# Editing a nanobody against fibrillarin

The surface that concerned us was a patch of helices and adjoining loops, where hydrophobic side chains lay among arginines, lysines and glutamates. It belonged to fibrillarin, an rRNA 2'-O-methyltransferase from Methanosarcinales. The binder covering it was a nanobody of 119 residues, which approached with its three variable loops, CDR1, CDR2 and CDR3.

The target sequence was: MKMRGSKSKRSKFLSLIEKNPRVIRDMGEGAKILYLGAGAGTTLRFMLELIPHSHVYAVEIAPKPMRRLLSLFKGNERVIPILEDANHPERYSGIVEKVDMIYQDVAQPNQADIAIKNARYFLDRGLLIMMCKLKSIDFSAPHSKIVNEVRRELEEEFKIDEVIKLPYHKDHVCFVARRRYDEDSGA

The nanobody began as: QVQLAETGGGLVQPGGARTLSCAASESISSLFVMGWYRQAPGKPRELVAEIYSDGSEYYGDSLKGRFTISRDNAANTVNLQMNNLAPEDTALYYCNARDVDEYGVRIYWGQGTQVTVSS

This is the structural model for those sequences.
Amino acid sequence: MKMRGSKSKRSKFLSLIEKNPRVIRDMGEGAKILYLGAGAGTTLRFMLELIPHSHVYAVEIAPKPMRRLLSLFKGNERVIPILEDANHPERYSGIVEKVDMIYQDVAQPNQADIAIKNARYFLDRGLLIMMCKLKSIDFSAPHSKIVNEVRRELEEEFKIDEVIKLPYHKDHVCFVARRRYDEDSGA
Amino acid sequence: QVQLAETGGGLVQPGGARTLSCAASESISSLFVMGWYRQAPGKPRELVAEIYSDGSEYYGDSLKGRFTISRDNAANTVNLQMNNLAPEDTALYYCNARDVDEYGVRIYWGQGTQVTVSS
């Protein structure tokens, strides 16, 4: 049995990946990941375990989670911690290289805007994985309306491949999208 | 608890071929990913090849297309076909499996099987 005790916290990332290995299977060649909203690093640890060649720029705004993340990854050259606000990619543009994936898990109503701004700086080609708690965007709106509005915003810069409902995380969906380029350049 | 057992190691002449096999104590179709790592003396352990639960494969950069990973569901093994072996392929080869649920990642290692390439 894979179940843990009731005190264990289910990971949104692992819930996605367990049923959707395709999300990370193409990341195998020294993948560079920009992780927006890294928190205390629990999900980051799983990411490094599942994508063993990856290097991760871990952006977190809050000092307390960042201190725990720093402790957890002390001496780990695959992790570059960044104490910054993901709304302001210009503030870390001198640190972050072009990446193969943006993994975003932020609790803000402007989630699509954050993803777009960071993609313009750091994601030429590659994947966006955006964990979206729908009630953080609009507490009272129907889920389908919120999903459609987020989709419309993301489609300015991305082609949406999938919107995946997370089985163990109520009111969450995951947007899987690729940076849109040749199709929209029209030239 | 998954147990992994490697077979197929041994002495091989340069240019030769060898198949490594990894048997698992659980159905290999239920594991998220299985694969092979190797470690030569004095060097870090490196990824050789992986096969995911959906059948997709990944190969480490150092292989130059000489190695092929595959599943054998009837034998419940994951196999590594190694061709055109050279002295730089001399290493202890480890089977690895990772299983995933919503709470964590579990990582399993075999004991390793030695492959030695010498003239």

Residues were numbered sequentially along each chain, with no antibody numbering scheme. Every structure and every effect on binding came from computational prediction, and none was measured. In each round a script edited the best design so far, which we'll call the parent sequence.

## Round 1: D101H

We began in CDR3 with D101H, at an aspartate that only grazed target K2, L14 and E18. This edit in the binder, when compared with the parent sequence, produced looser predicted binding, and D101 stayed. The variant could not be placed reliably on the target, and such faint original contacts did not explain the loss.

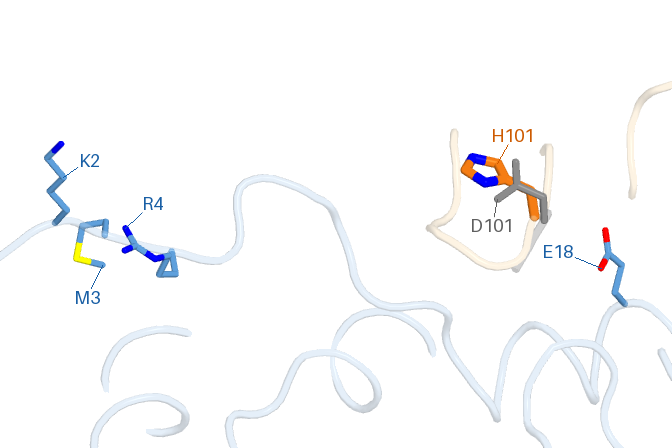
D101H is shown near target K2, M3, R4 and E18, with the old side chain gray, the new one orange and target residues blue. Here and below, any dashes link polar atoms that lie close in one sampled model; the text counts only contacts that most of the models share.

## Round 2: Y52I

Y52I replaced a CDR2 tyrosine that had no consistent contact with the target. The variant, modelled in complex with fibrillarin, was seemingly a weaker binder than the parent sequence and was dropped. No dependable pose emerged. The tyrosine may have supported its own loop, but the contacts gave no answer.

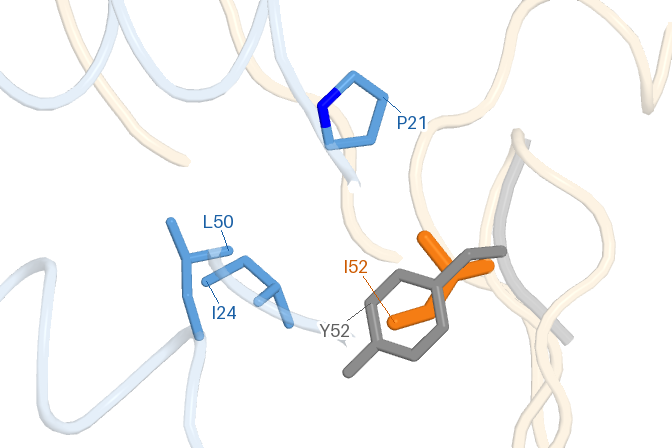
Y52I is shown with target P21, I24 and L50.

## Round 3: G104I

G104I added a branched side chain in CDR3, where glycine brushed target L14 and F46. The binder bearing it was predicted to engage the target about as tightly as the parent sequence, which we retained. Isoleucine merely brushed the same pair, so its bulk apparently added little packing. Elsewhere, binder R98 gained a hydrogen bond to the backbone of target L50, without evident benefit.

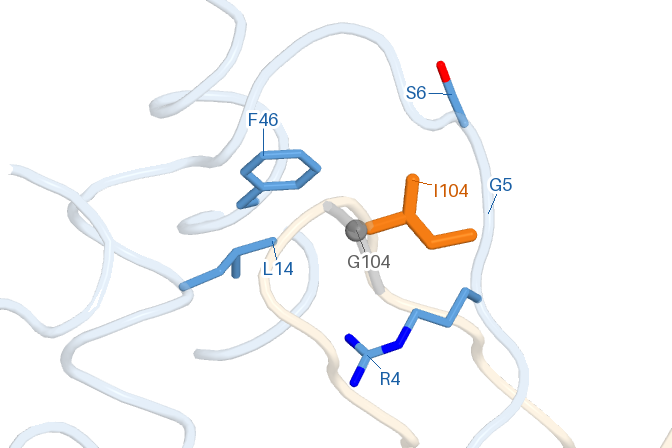
G104I is shown with target R4, G5, S6, L14 and F46.

## Round 4: R106N

R106N removed a positive charge in CDR3 that sat close to another, on target K2. Compared with the parent sequence, the edit produced looser computed binding, so arginine stayed. Relieving a repulsion might have been expected to help, yet the variant had no trustworthy pose, and the contacts left the cause open.

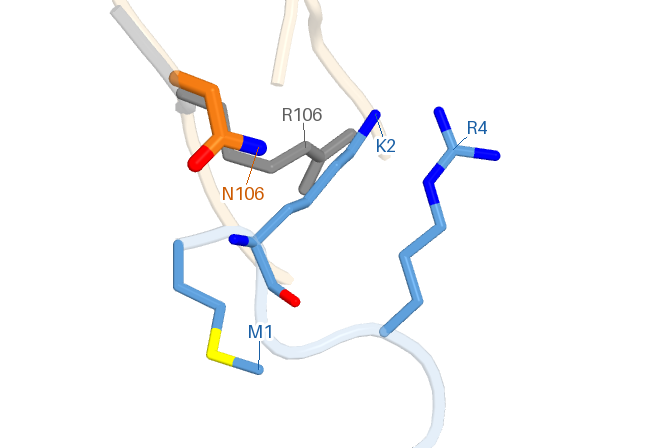
R106N is shown with target M1, K2 and R4.

## Round 5: S53T

S53T added a methyl group to a CDR2 serine that made no lasting target contact. Modelled in the complex, the variant seemed no different as a binder, and the parent sequence stood. Threonine also stayed clear of the target, which probably explained the indifference.

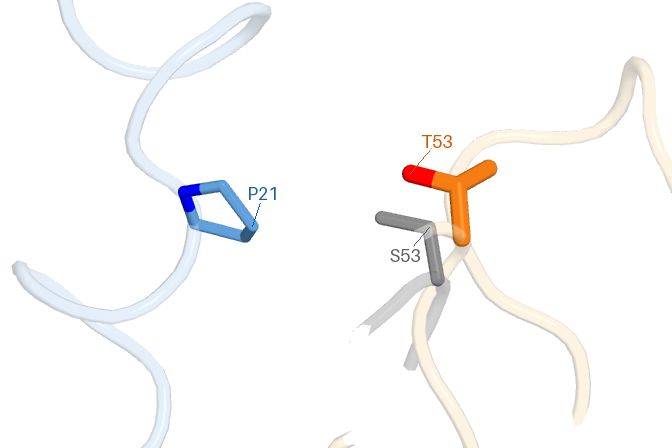
S53T is shown with target P21.

## Round 6: R106K

R106K returned to the arginine near target K2, this time preserving the charge. The binder bearing lysine was expected to hold the target about as tightly as the parent sequence, and the edit was not adopted. Lysine found no regular partner on the target. Since it was tolerated where asparagine was not, length or positive charge may have mattered indirectly.

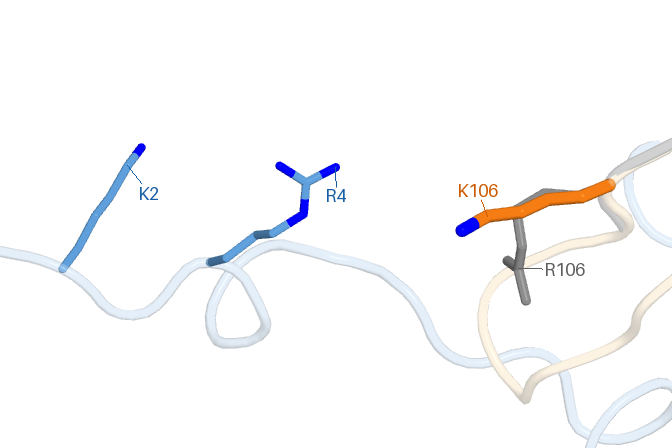
R106K is shown with target K2 and R4.

## Round 7: F32G

F32G removed a CDR1 ring that rested against target I17, P21, I24 and L50. Set against the parent sequence, this edit produced far looser predicted binding and was discarded. The variant had no reliable placement. Glycine has no side chain to cover those hydrophobic residues, so the binder had probably lost an anchor, and the loop may also have become more flexible.

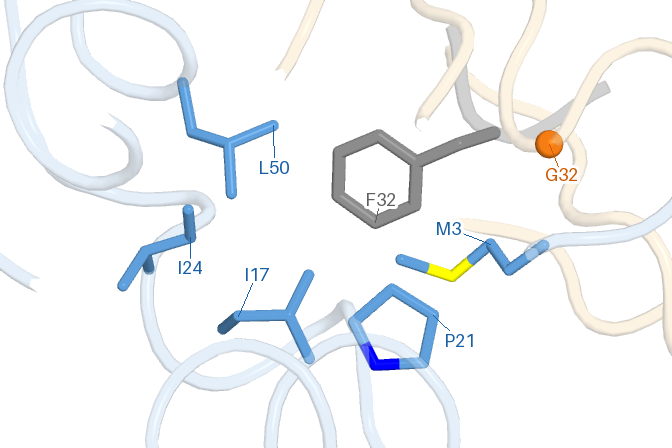
F32G is shown with target M3, I17, P21, I24 and L50.

## Round 8: S30D

S30D put a negative charge in CDR1, at a serine with no persistent target contact. The modelled variant was seemingly neither stronger nor weaker than the parent sequence, which remained in place. Aspartate made no consistent contact either, and presumably lay too far from the target to matter.

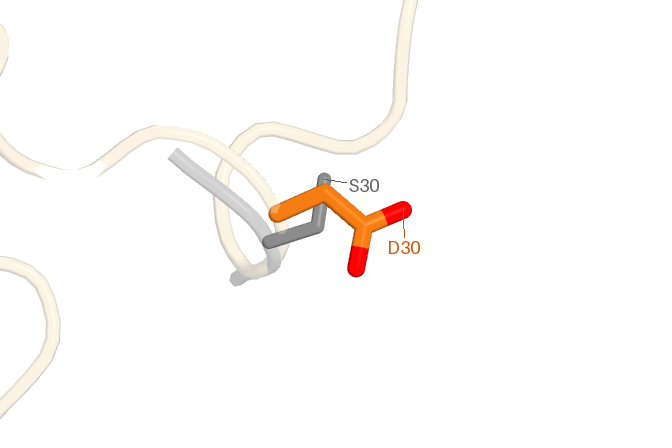
S30D is shown with no target residue close enough to be drawn.

## Round 9: E102S+G104R

E102S+G104R changed two CDR3 residues together. Binder E102 lay against target R10 and Y168, formed a salt bridge with that arginine, and shared a backbone hydrogen bond with target S11. It also sat near the like charge of target E18. Binder G104 skimmed target L14 and F46.

The binder bearing both edits was predicted to engage the target more tightly than the parent sequence, and took its place. S102 kept the packing and the backbone bond, hydrogen-bonded to target R10 and added contact with target S15. Binder R104 only grazed target S8, L14 and F46. Relief of the repulsion from E18 was a plausible reason, but neither edit was tried alone, so neither could take the credit.

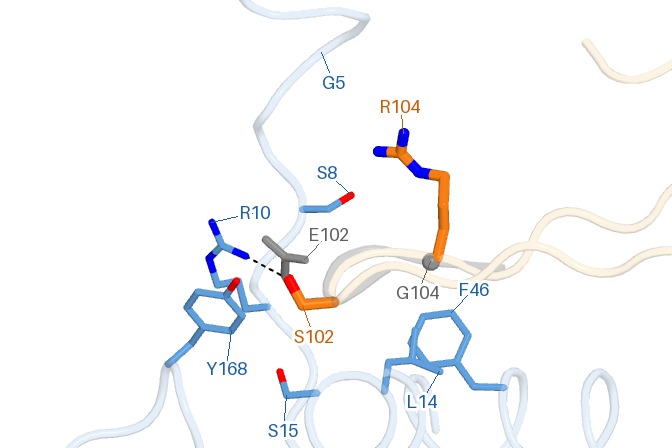
E102S+G104R is shown with target S8, R10, L14, S15, F46 and Y168.

## Round 10: V100N

V100N placed an amide in CDR3 where valine had pressed against target L14 and E18. When compared with the new parent sequence, it produced much looser computed binding, and valine stayed. No convincing pose was found. Asparagine is similar in size but polar, and likely paid for shedding water beside a leucine that offered no side-chain hydrogen bond in return.

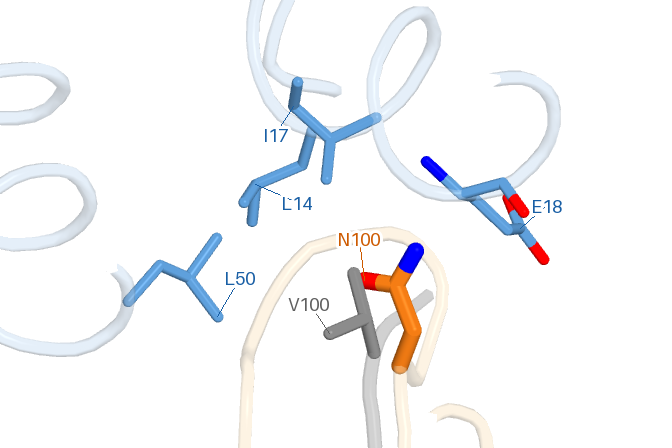
V100N, laid onto the earlier design's pose, is shown with target L14, I17, E18 and L50.

## Round 11: D54F

D54F exchanged a charge for an aromatic ring in CDR2. In the parent sequence, the aspartate touched target P21 and formed a salt bridge with target R25. The variant, modelled in complex with the target, was seemingly a far stronger binder, and it became the parent sequence.

The ring spread across target P21, R22, I24 and R25, while binder Y52 gained a hydrogen bond to the backbone of target L50. Arginines have hydrocarbon stems as well as charged tips, so beside proline and isoleucine they can offer a broad nonpolar surface. Covering it was probably worth more than a salt bridge competing with water.

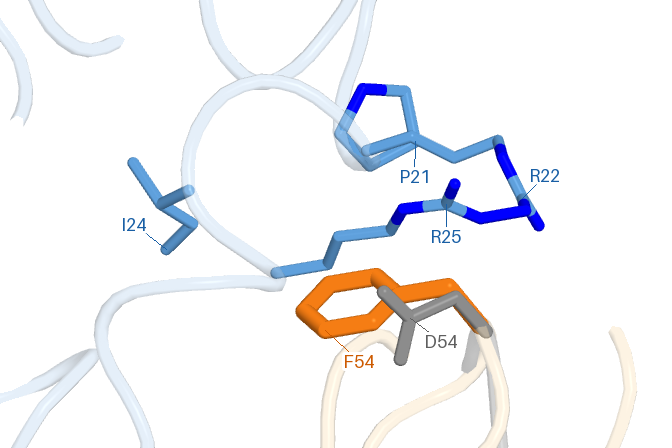
D54F is shown with target P21, R22, I24 and R25, with the old binder laid onto the new pose.

## Round 12: Y52F

Y52F took the hydroxyl from the CDR2 tyrosine, which now hydrogen-bonded to the backbone of target L50 and leaned on target H53. The binder bearing it was predicted to engage the target far less tightly than the parent sequence, and was set aside. It could not be positioned with confidence. Because the ring remained, the loss pointed to the hydroxyl, although isoleucine had also fared worse before that bond appeared, suggesting a wider role for the tyrosine.

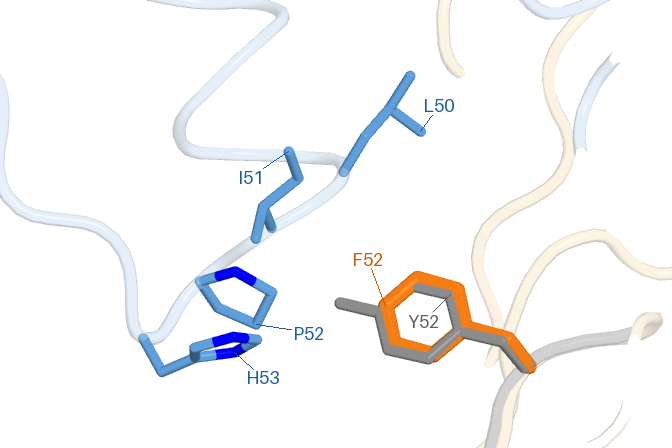
Y52F, laid onto the earlier design's pose, is shown with target L50, I51, P52 and H53.

## Round 13: S56Y+V105F

S56Y+V105F introduced two rings. In CDR2, S56 had hydrogen-bonded to the backbone of target R25, and in CDR3, V105 had nestled among target L14, F46, E49 and L50. Relative to the parent sequence, the pair produced far looser predicted binding and was not kept.

The nanobody sat differently, with Y56 against target P21 and R25 but without the backbone bond. Binder F105 retained target F46, E49 and L50 and lost L14. Extra bulk may have displaced the binder, though either edit could have been responsible.

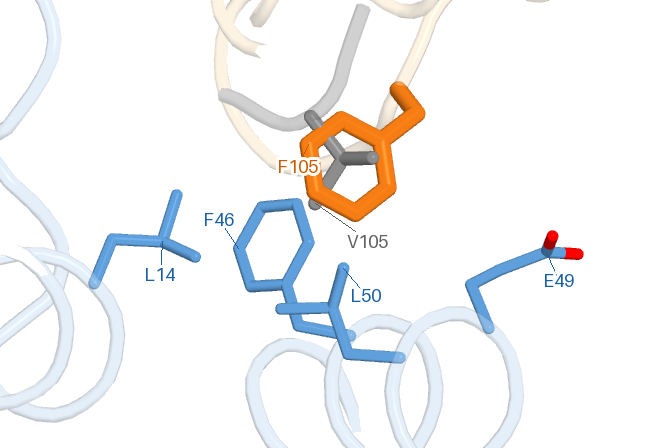
V105F is shown with target L14, F46, E49 and L50.

## Round 14: F54N+Y58F

F54N+Y58F altered two CDR2 aromatics, the first lying across target P21, R22, I24 and R25, the second against target H53. In the modelled complex, this variant appeared a much weaker binder, and the parent sequence stood.

The pose changed, leaving binder N54 against target E18 and binder F58 on target P21, R22 and R25. One reading was that the remaining ring had moved onto the vacated patch at the expense of the overall fit, but the two edits could not be separated.

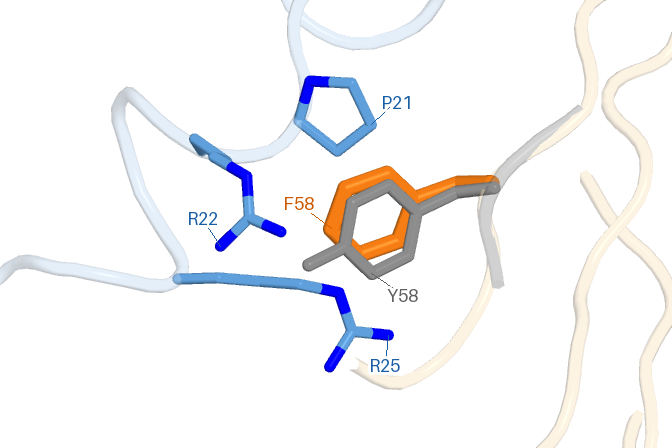
Y58F is shown with target P21, R22 and R25, with the old binder laid onto the new pose.

## Round 15: S102D

S102D replaced the CDR3 serine that hydrogen-bonded to target R10, touched target S15 and Y168, and used its backbone to bond with target S11 and E18. The binder bearing aspartate was computed to engage the target far less tightly than the parent sequence, so serine stayed.

No reliable pose emerged. Repulsion from target E18 was a likely cause. The original glutamate carried the same charge, but its longer reach may have allowed a compensating salt bridge to target R10 that aspartate could not manage.

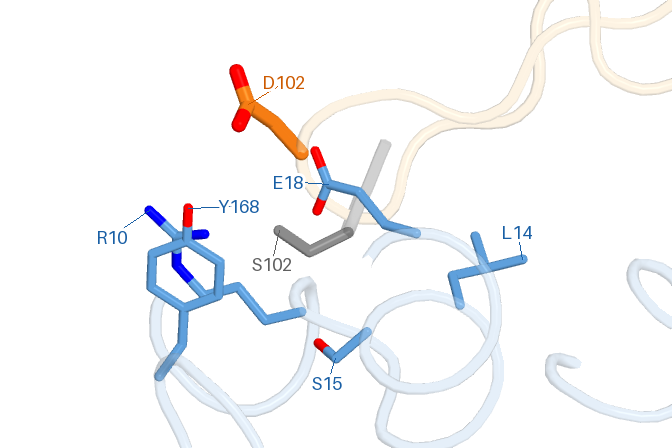
S102D, laid onto the earlier design's pose, is shown with target R10, L14, S15, E18 and Y168.

## Round 16: F54N+S56T

F54N+S56T changed the CDR2 ring covering target P21, R22, I24 and R25, along with the serine bonded to the backbone of R25. These edits, compared with the parent sequence, produced far looser modelled binding and were dropped. Binder N54 scarcely reached target P21, and binder T56 scarcely reached target R25. The loop had apparently lost both packing and a hydrogen bond, with each edit's share unknown.

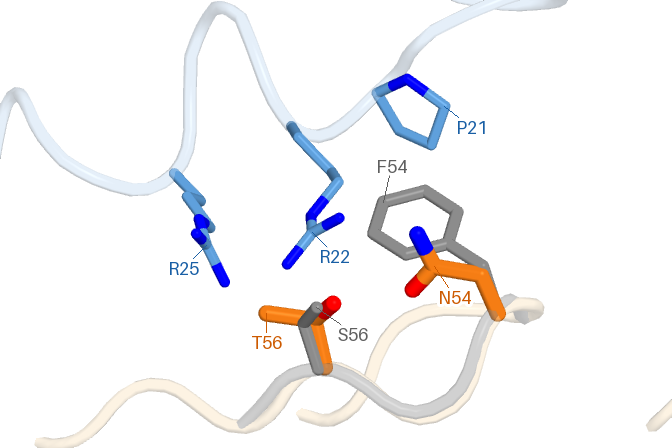
F54N+S56T is shown with target P21, R22 and R25, with the old binder laid onto the new pose.

## Round 17: F54N+S102D

F54N+S102D edited both the CDR2 ring on the patch around target P21 and the CDR3 serine bonded to target R10, S11 and E18. Modelled with the target, the variant was seemingly a far weaker binder than the parent sequence, and it was not carried forward. Its placement was uncertain. S102D alone had already caused a large predicted loss, so this told us little about F54N.

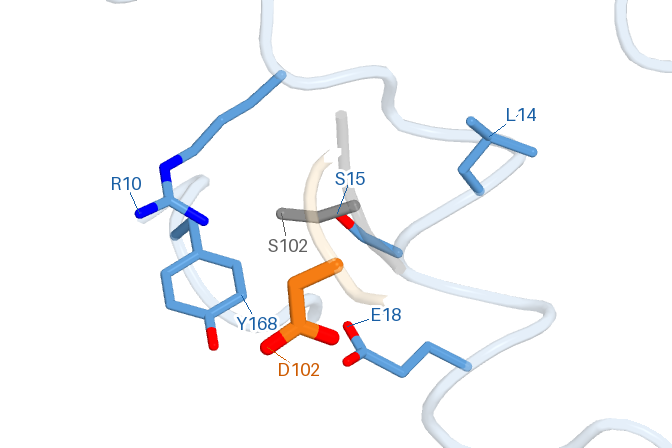
S102D is shown with target R10, L14, S15, E18 and Y168, with the variant laid onto the earlier design's pose.

## Round 18: Y103H

Y103H put a smaller ring in CDR3, where tyrosine lay against target K9 and R10 and hydrogen-bonded to the latter. The binder bearing histidine was predicted to engage the target more tightly than the parent sequence, and replaced it. H103 rested on target S8 and R10 and hydrogen-bonded to the backbone of S8. Its compact ring, with nitrogens able to donate or accept a bond, may have fitted this polar loop better.

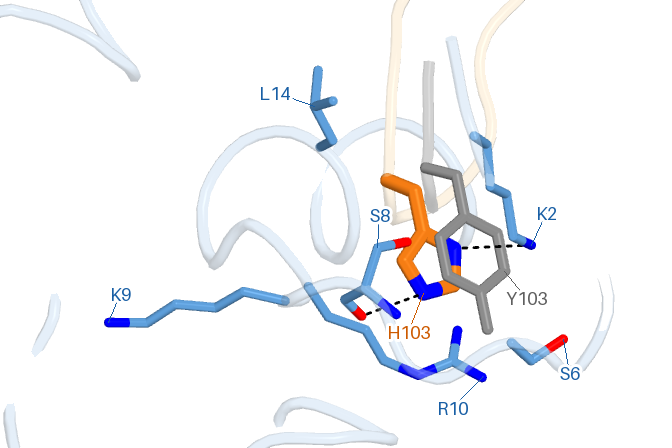
Y103H is shown with target K2, S6, S8, K9, R10 and L14.

## What the predictions favored

The best design carried D54F+E102S+Y103H+G104R, and its predicted binding was far better than that of the starting nanobody.

Its sequence was: QVQLAETGGGLVQPGGARTLSCAASESISSLFVMGWYRQAPGKPRELVAEIYSFGSEYYGDSLKGRFTISRDNAANTVNLQMNNLAPEDTALYYCNARDVDSHRVRIYWGQGTQVTVSS

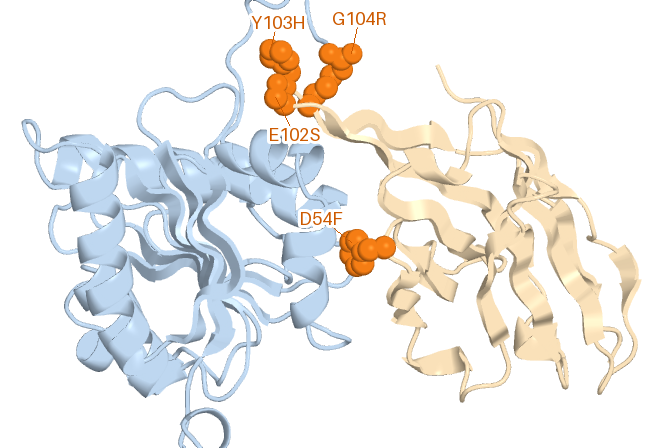
The final complex is shown with the target pale blue, the binder pale orange and side chains that differ from the start as orange spheres.

So what did this target want? The predictions favored hydrophobic cover for its helices: phenylalanine at binder position 32 against target I17, P21, I24 and L50, and another at 54 across target P21, R22, I24 and R25. Compact valines at binder positions 100 and 105 together covered target L14, F46, E49 and L50.

At the loop from target S8 to S11, they favored hydrogen-bonding side chains, with histidine at binder position 103 and a small, neutral serine at 102, which arrived together with arginine at 104. They also favored keeping tyrosine at binder position 52. In the final model it lay against target H53 alongside binder L47, E50 and Y58, although its bond to target L50 was no longer evident.

The predictions argued against removing the ring at binder position 32 or the hydroxyl at 52, and against asparagine at 100 or 106, histidine at 101 and aspartate at 102. They also disfavored paired rings at 56 and 105, and every combination containing F54N. The edits tried at positions 30 and 53, away from the contact surface, made little predicted difference.